# A minibinder on the helical face of ketosteroid isomerase

A methionine stands at the start of a short helix in ketosteroid isomerase from Actinomycetes, offering a flexible, greasy side chain for a binder to close around. Near it lie a largely nonpolar helical surface and the exposed backbone of loops and a strand. The binder here is a 70-residue minibinder with three helices.

Target sequence: MTTPLQTLSSYNDALAAGDMDAFVALLAPEIVWHQPGSHPLSGDHTGPGAVLDLLGGFMTASAGTFQVRPTDAPRVNGDLVALPVEFSGAREGRADLAMAGTDLFRISGGLIREVWLFSADQDVENAFWA

Starting binder sequence: SPADLTPEEAAERRRELEALREAFKLRFGRYPDDDELEDFFRKMEAILLMFRGAPDLTPEERRRIVEAFD

All structures and outcomes below are computed rather than measured, with each effect judged by comparing predicted interfaces.

That methionine is the target's Met20, and it is surrounded at first by the binder's Leu20, Phe41, Met44, Glu45 and Leu48. The binder's first helix lies along the target's Asp21, Val24 and Ala25, its second runs across the middle of the site, and its third reaches the target's Met59 and Gly64. Each candidate makes one substitution in the template, meaning the best design so far, and is compared with it.

## Around the target's Met20

The first candidate carries R52Q, in the loop after the binder's second helix. Arg52 lies against the target's Ala16, Ala17 and Gly18 and hydrogen-bonds to the backbone of Ala16. The calculation favors the substitution, and this candidate becomes the template.

Gln52 only grazes the target, from Leu15 to Gly18 and at Gln67. Meanwhile, the backbones of the binder's Leu49 and Gly53 gain hydrogen bonds to the target's Gln67. The shorter, neutral side chain may let the loop settle, so that giving up one residue's contacts benefits its neighbours.

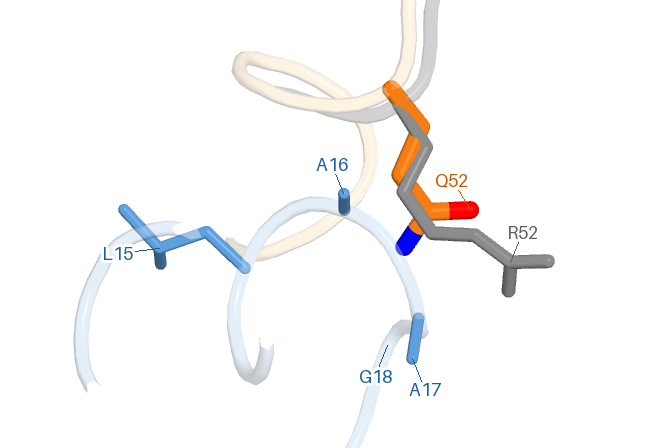
R52Q beside the target's Leu15, Ala16, Ala17 and Gly18, with the old side chain in gray, the new one in orange and target residues in blue. Dashes in these pictures mark polar contacts in a single prediction; only those that persist from model to model count as bonds in the text.

Next comes M44V, in the second helix, where Met44 packs against the target's Met20, Phe23, Val24 and Leu52. The modelled interface improves greatly, and Val44 joins Gln52 in the template.

Valine keeps all of those partners except Leu52. The binder's Ile47 now reaches the target's Phe23 and Arg27 reaches Pro29, while Glu45 leaves Met20 and Arg27 stops packing against Leu27. Methionine was plausibly more than this space needs, and a compact hydrophobic side chain may let the helix seat better.

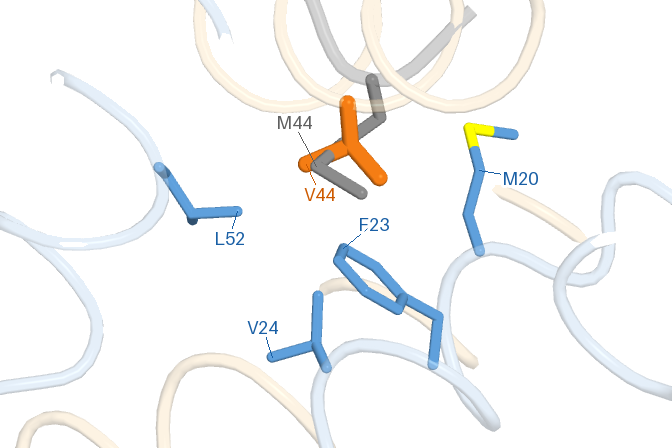
M44V among the target's Met20, Phe23, Val24 and Leu52.

## The rim and the binder's tail

D70L replaces the binder's C-terminal aspartate, which has no stable contact with the target. The calculation strongly disfavors it, and the template is unchanged. The candidate cannot be placed reliably on the target, so there are no contacts to interpret. Losing a charge and exposing a greasy side chain at the chain's end could be responsible, but that is conjecture.

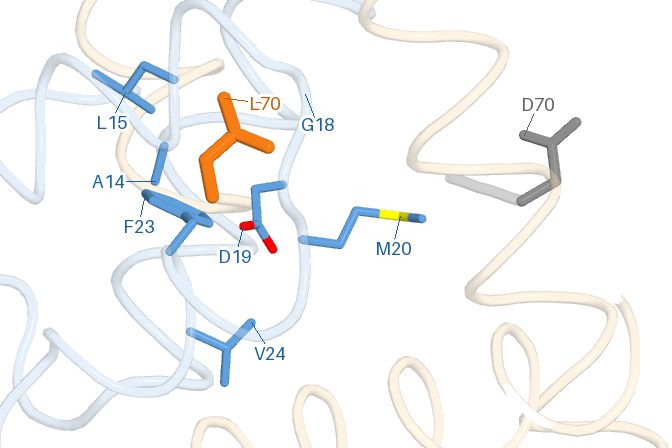
D70L laid onto the earlier design's pose, with target residues including Leu15, Met20, Phe23 and Val24.

In the first helix, L26K puts lysine in place of a leucine that just brushes the target's Ala25. This is expected to hurt, so Leu26 stays. Lys26 makes no lasting contact, and the neighbouring Arg27 loses the target's Leu111. The leucine may help position that arginine, or a second positive charge may unsettle it.

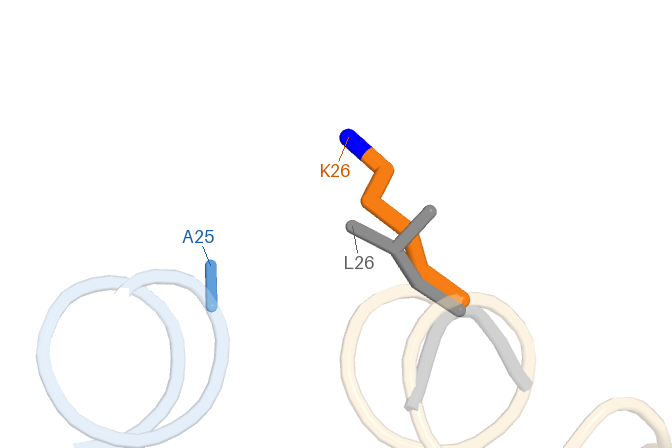
L26K near the target's Ala25.

R62K exchanges one positive side chain for another in the third helix, where Arg62 lightly touches the target's Ala63 and Thr65. The modelled interface deteriorates sharply, and arginine is retained. No dependable pose emerges for the lysine candidate. Arginine's broad guanidinium group offers hydrogen-bonding arrangements that lysine cannot copy, although such light contacts do not explain so large an effect.

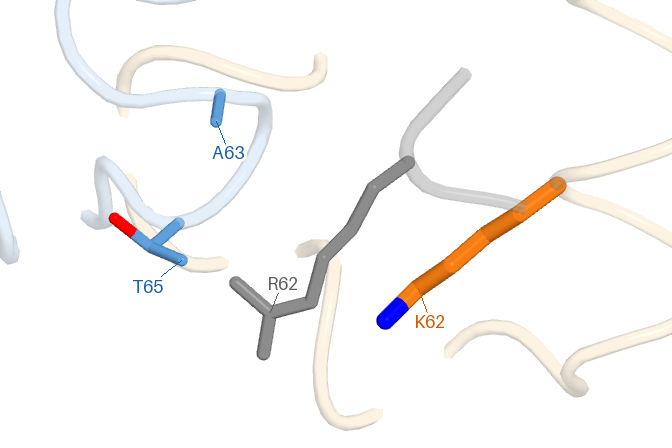
R62K laid onto the earlier design's pose, beside the target's Ala63 and Thr65.

## From the target's Met59 across to Ala25

A46I enlarges a second-helix alanine that only just reaches the target's Met59. The substitution is expected to help, and the template now carries Gln52, Val44 and Ile46.

Isoleucine packs properly against Met59. The binder's Ile47 also gains the target's Gly56 and Met50 gains Gln67, although Val66 loses Thr60. The larger hydrophobic side chain probably fills space that alanine leaves empty. Position 44 benefits from shrinking and position 46 from growing, so size has to be judged locally.

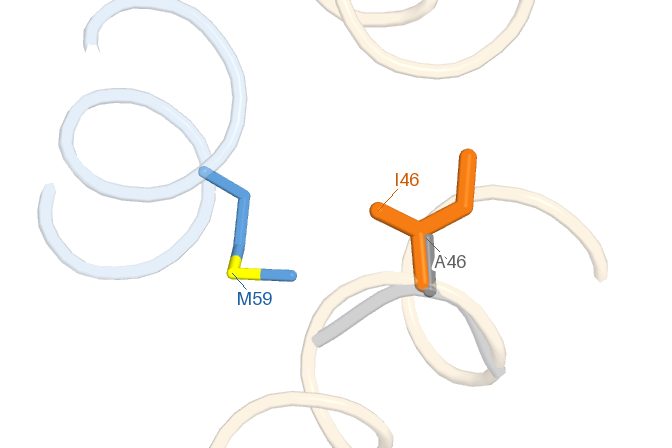
A46I next to the target's Met59.

L26K is now tried on this updated template, in which Leu26 still only skims the target's Ala25. The calculation disfavors it here too, and it is set aside. Once more the lysine finds no steady partner and the binder's Arg27 loses the target's Leu111. The repetition supports an indirect role for position 26.

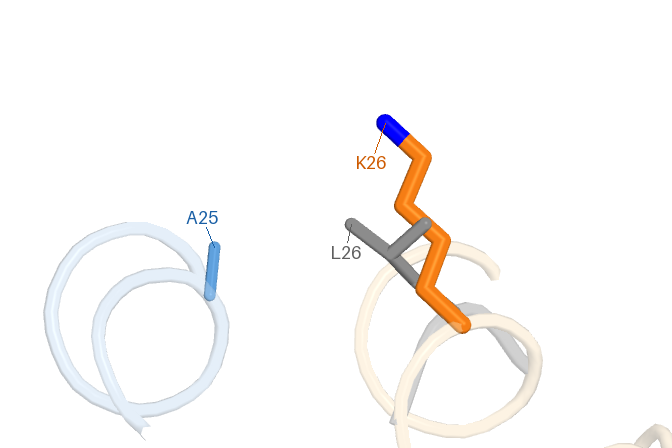
L26K in the updated template, near the target's Ala25.

R27A trims the adjacent arginine, which packs against the target's Val24, Ala25, Pro29 and Leu111 and hydrogen-bonds to the backbones of Ala25 and Leu27. The modelled interface deteriorates, so Arg27 remains.

Alanine touches only the target's Pro48, and far across the site the binder's Met50 loses its packing with Gln67 and Val68. Arginine seems suited to this edge because its long stem covers nonpolar surface while its tip serves backbone carbonyls. A methyl group can do little of the first and none of the second.

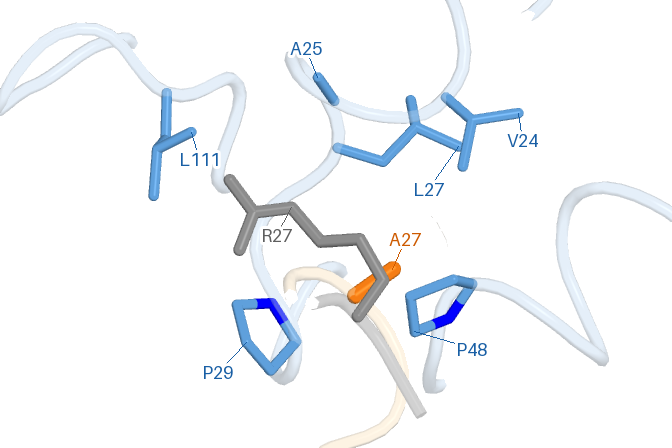
R27A with the target's Val24, Ala25, Leu27, Pro29, Pro48 and Leu111.

## The target's strand and the nearby binder surface

M50L alters the end of the second helix. Met50 nestles among the target's Leu55, Met59, Phe66, Gln67 and Val68, and shares a backbone-to-backbone hydrogen bond with Val68. The substitution is strongly disfavored by the calculation and is not kept.

Leucine preserves the hydrogen bond but no longer packs against Gln67 or Val68. The binder's Ile47 also loses Gly56, and Arg62 loses a hydrogen bond that it makes in this template to the backbone of Ala63. Methionine's long, unbranched chain probably fits a recess that branched leucine cannot follow, however similar their hydrophobicity.

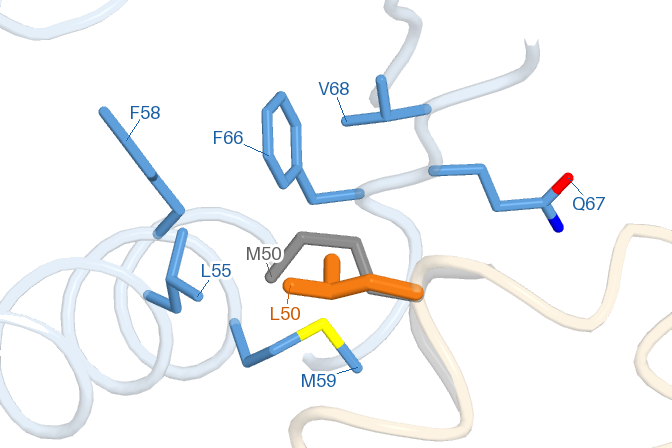
M50L among the target's Leu55, Phe58, Met59, Phe66, Gln67 and Val68.

D70L returns, this time with Ile46 present and with Asp70 still making no steady target contact. It is expected to hurt, and the aspartate stays.

This candidate does have a pose, in which Leu70 likewise finds no partner. The binder's Lys43 gains contact with the target's Leu52 and a salt bridge to Asp53, and Arg27 trades Leu111 for Pro48. However, Gln52 and Arg62 lose their hydrogen bonds to the backbones of Leu15 and Ala63. The effect appears indirect, and a new salt bridge is evidently no guarantee of a better interface.

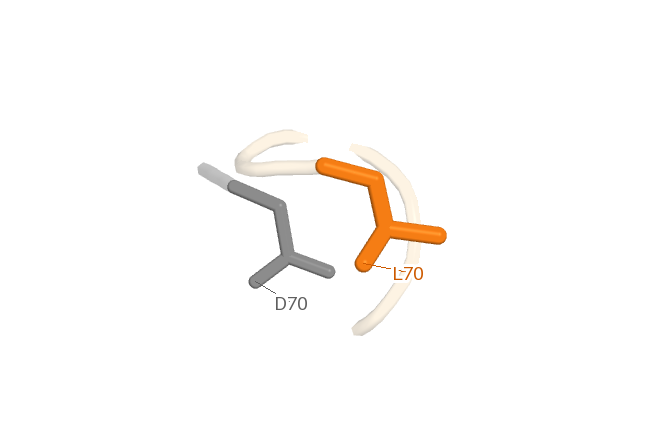
D70L, with no target residue close enough to be drawn.

L49N makes a second-helix leucine polar. Leu49 engages the target through its backbone, which hydrogen-bonds to Gln67. The modelled interface gets worse, and the template keeps leucine. Asn49 retains that bond and the binder's Arg27 gains Pro48, but Arg62 loses its bond to Ala63. Asparagine is a poorer helix former and may support the binder's own structure less well.

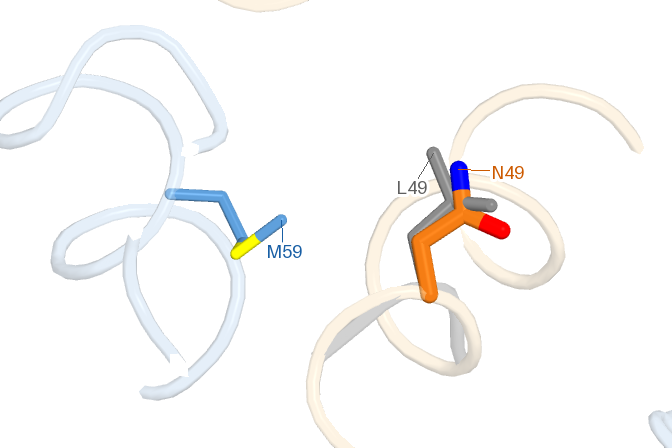
L49N near the target's Met59.

## Binder positions behind and beside the contact face

L17K introduces a charge in the first helix, at a leucine with no persistent target contact. The calculation is essentially indifferent, and the template stands. Lys17 also stays clear of the target, and the only difference is that the binder's Arg27 touches Pro48. This position probably lies too far from the interface to matter much.

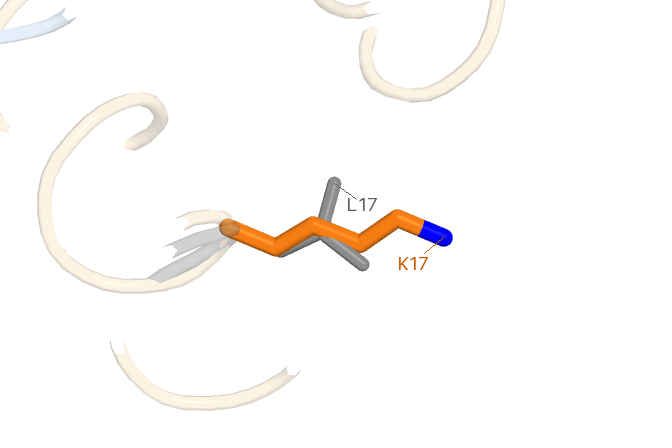
L17K, with no target residue near enough to show.

F24Y adds a hydroxyl to another first-helix residue that lacks a steady target partner. The modelled interface is about as good as before, and Phe24 is kept. Tyrosine makes no stable contact either, though the binder's Phe69 picks up the target's Thr60. The conserved ring presumably fills the same role within the binder.

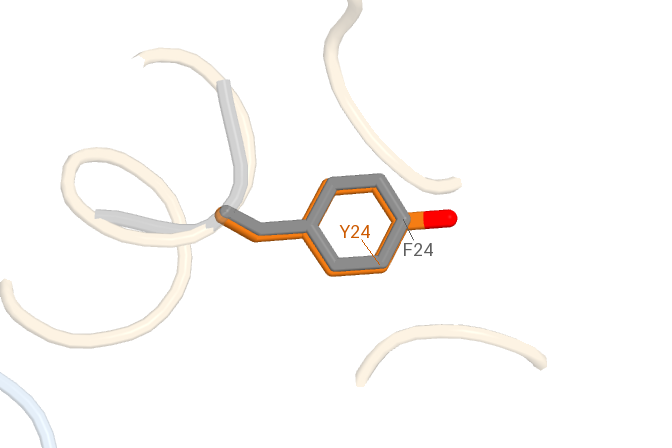
F24Y, with no target residue within drawing range.

F41Y makes the same chemical change in the second helix, where Phe41 rests on the target's Met20. It is expected neither to help nor to hurt, so it is not carried forward. Tyr41 still rests on Met20, while the binder's Leu20 loses the target's Asp21. The ring seems to supply the contact, with room to spare for a hydroxyl.

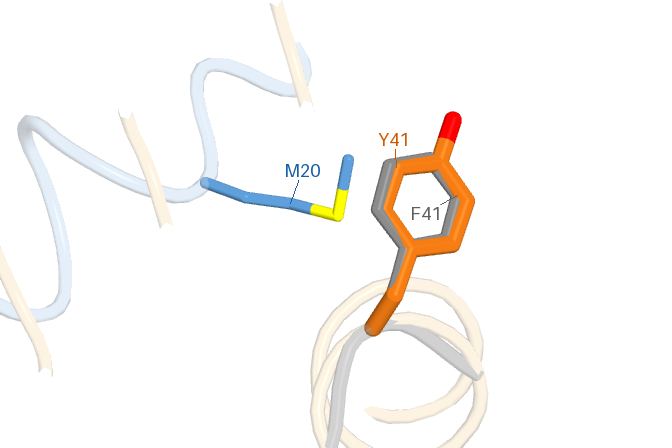
F41Y against the target's Met20.

## Nonpolar contacts at the target's Pro48 and Leu15

F28Y adds a hydroxyl to the first-helix phenylalanine that lies against the target's Pro48 and Gly49. The calculation disfavors this by a wide margin, and Phe28 remains.

Tyrosine keeps both contacts and even hydrogen-bonds to the backbone of Gly49. The binder's Arg27 gains packing with Leu27 and Pro48 but loses its hydrogen bond to Ala25. Accommodating the hydroxyl may displace this edge of the binder, although these shifts explain the size of the penalty only in part.

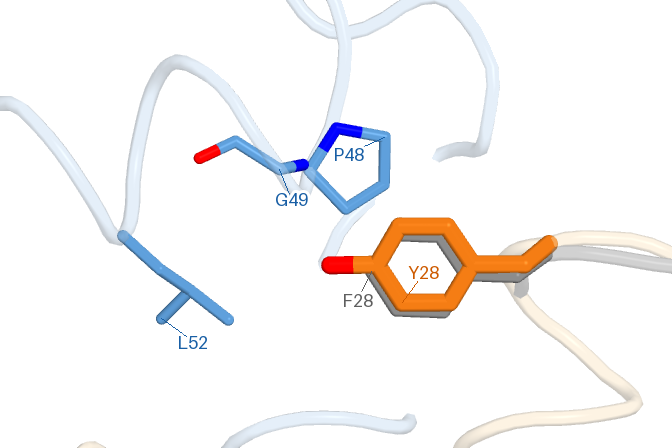
F28Y beside the target's Pro48, Gly49 and Leu52.

L48Q places an amide in the second helix, where Leu48 packs against the target's Leu15, Gly18, Met20 and Phe23. The modelled interface deteriorates severely, and the substitution is dropped.

Gln48 keeps Gly18 and Met20 but loses Leu15 and Phe23. The binder's Phe41 also loses Met20, Val44 loses Phe23 and Arg27 loses Leu111. New contacts from Ile47 to Met20 and from Gln52 to Ala16 do not compensate. A polar group in this greasy hollow probably sheds water without finding good partners, loosening the packing around it.

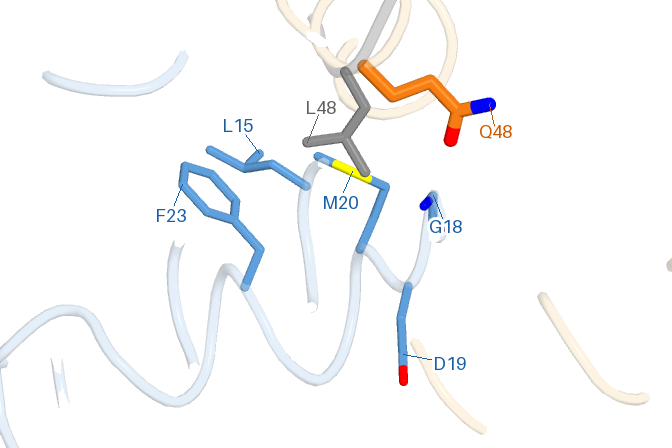
L48Q among the target's Leu15, Gly18, Asp19, Met20 and Phe23.

## The interface as a whole

The best design combines R52Q, M44V and A46I. The calculation strongly favors it over the starting binder, and its interface is predicted with confidence.

Final binder sequence: SPADLTPEEAAERRRELEALREAFKLRFGRYPDDDELEDFFRKVEIILLMFQGAPDLTPEERRRIVEAFD

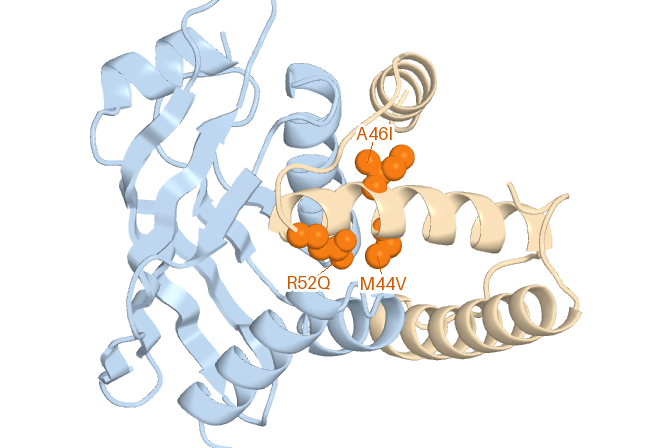
The final complex, with the target in pale blue, the binder in pale orange and side chains that differ from the start as orange spheres.

The predictions favor a closely fitted hydrophobic centre. Against the target's Leu15, Met20, Phe23 and Val24, they prefer a compact valine at binder position 44 and a nonpolar leucine at 48, with either phenylalanine or tyrosine at 41. Toward the target's Met59 and Val68, they prefer isoleucine at 46 and unbranched methionine at 50. The binder's Phe40, Ile47 and Phe51 complete this surface, though no candidate tests them.

At the rim, the predictions favor hydrogen bonds to the target's backbone from the binder's Arg27, Gln52 and Arg62, along with a plain phenyl ring at 28 against the target's Pro48 and Gly49. They also favor keeping the binder's Leu26, Leu49 and Asp70, whose side chains contribute little direct contact. What they advise against is a polar side chain at 48, excess length at 44, leucine's branching at 50, a hydroxyl at 28, and replacing either rim arginine with the shorter residues tried.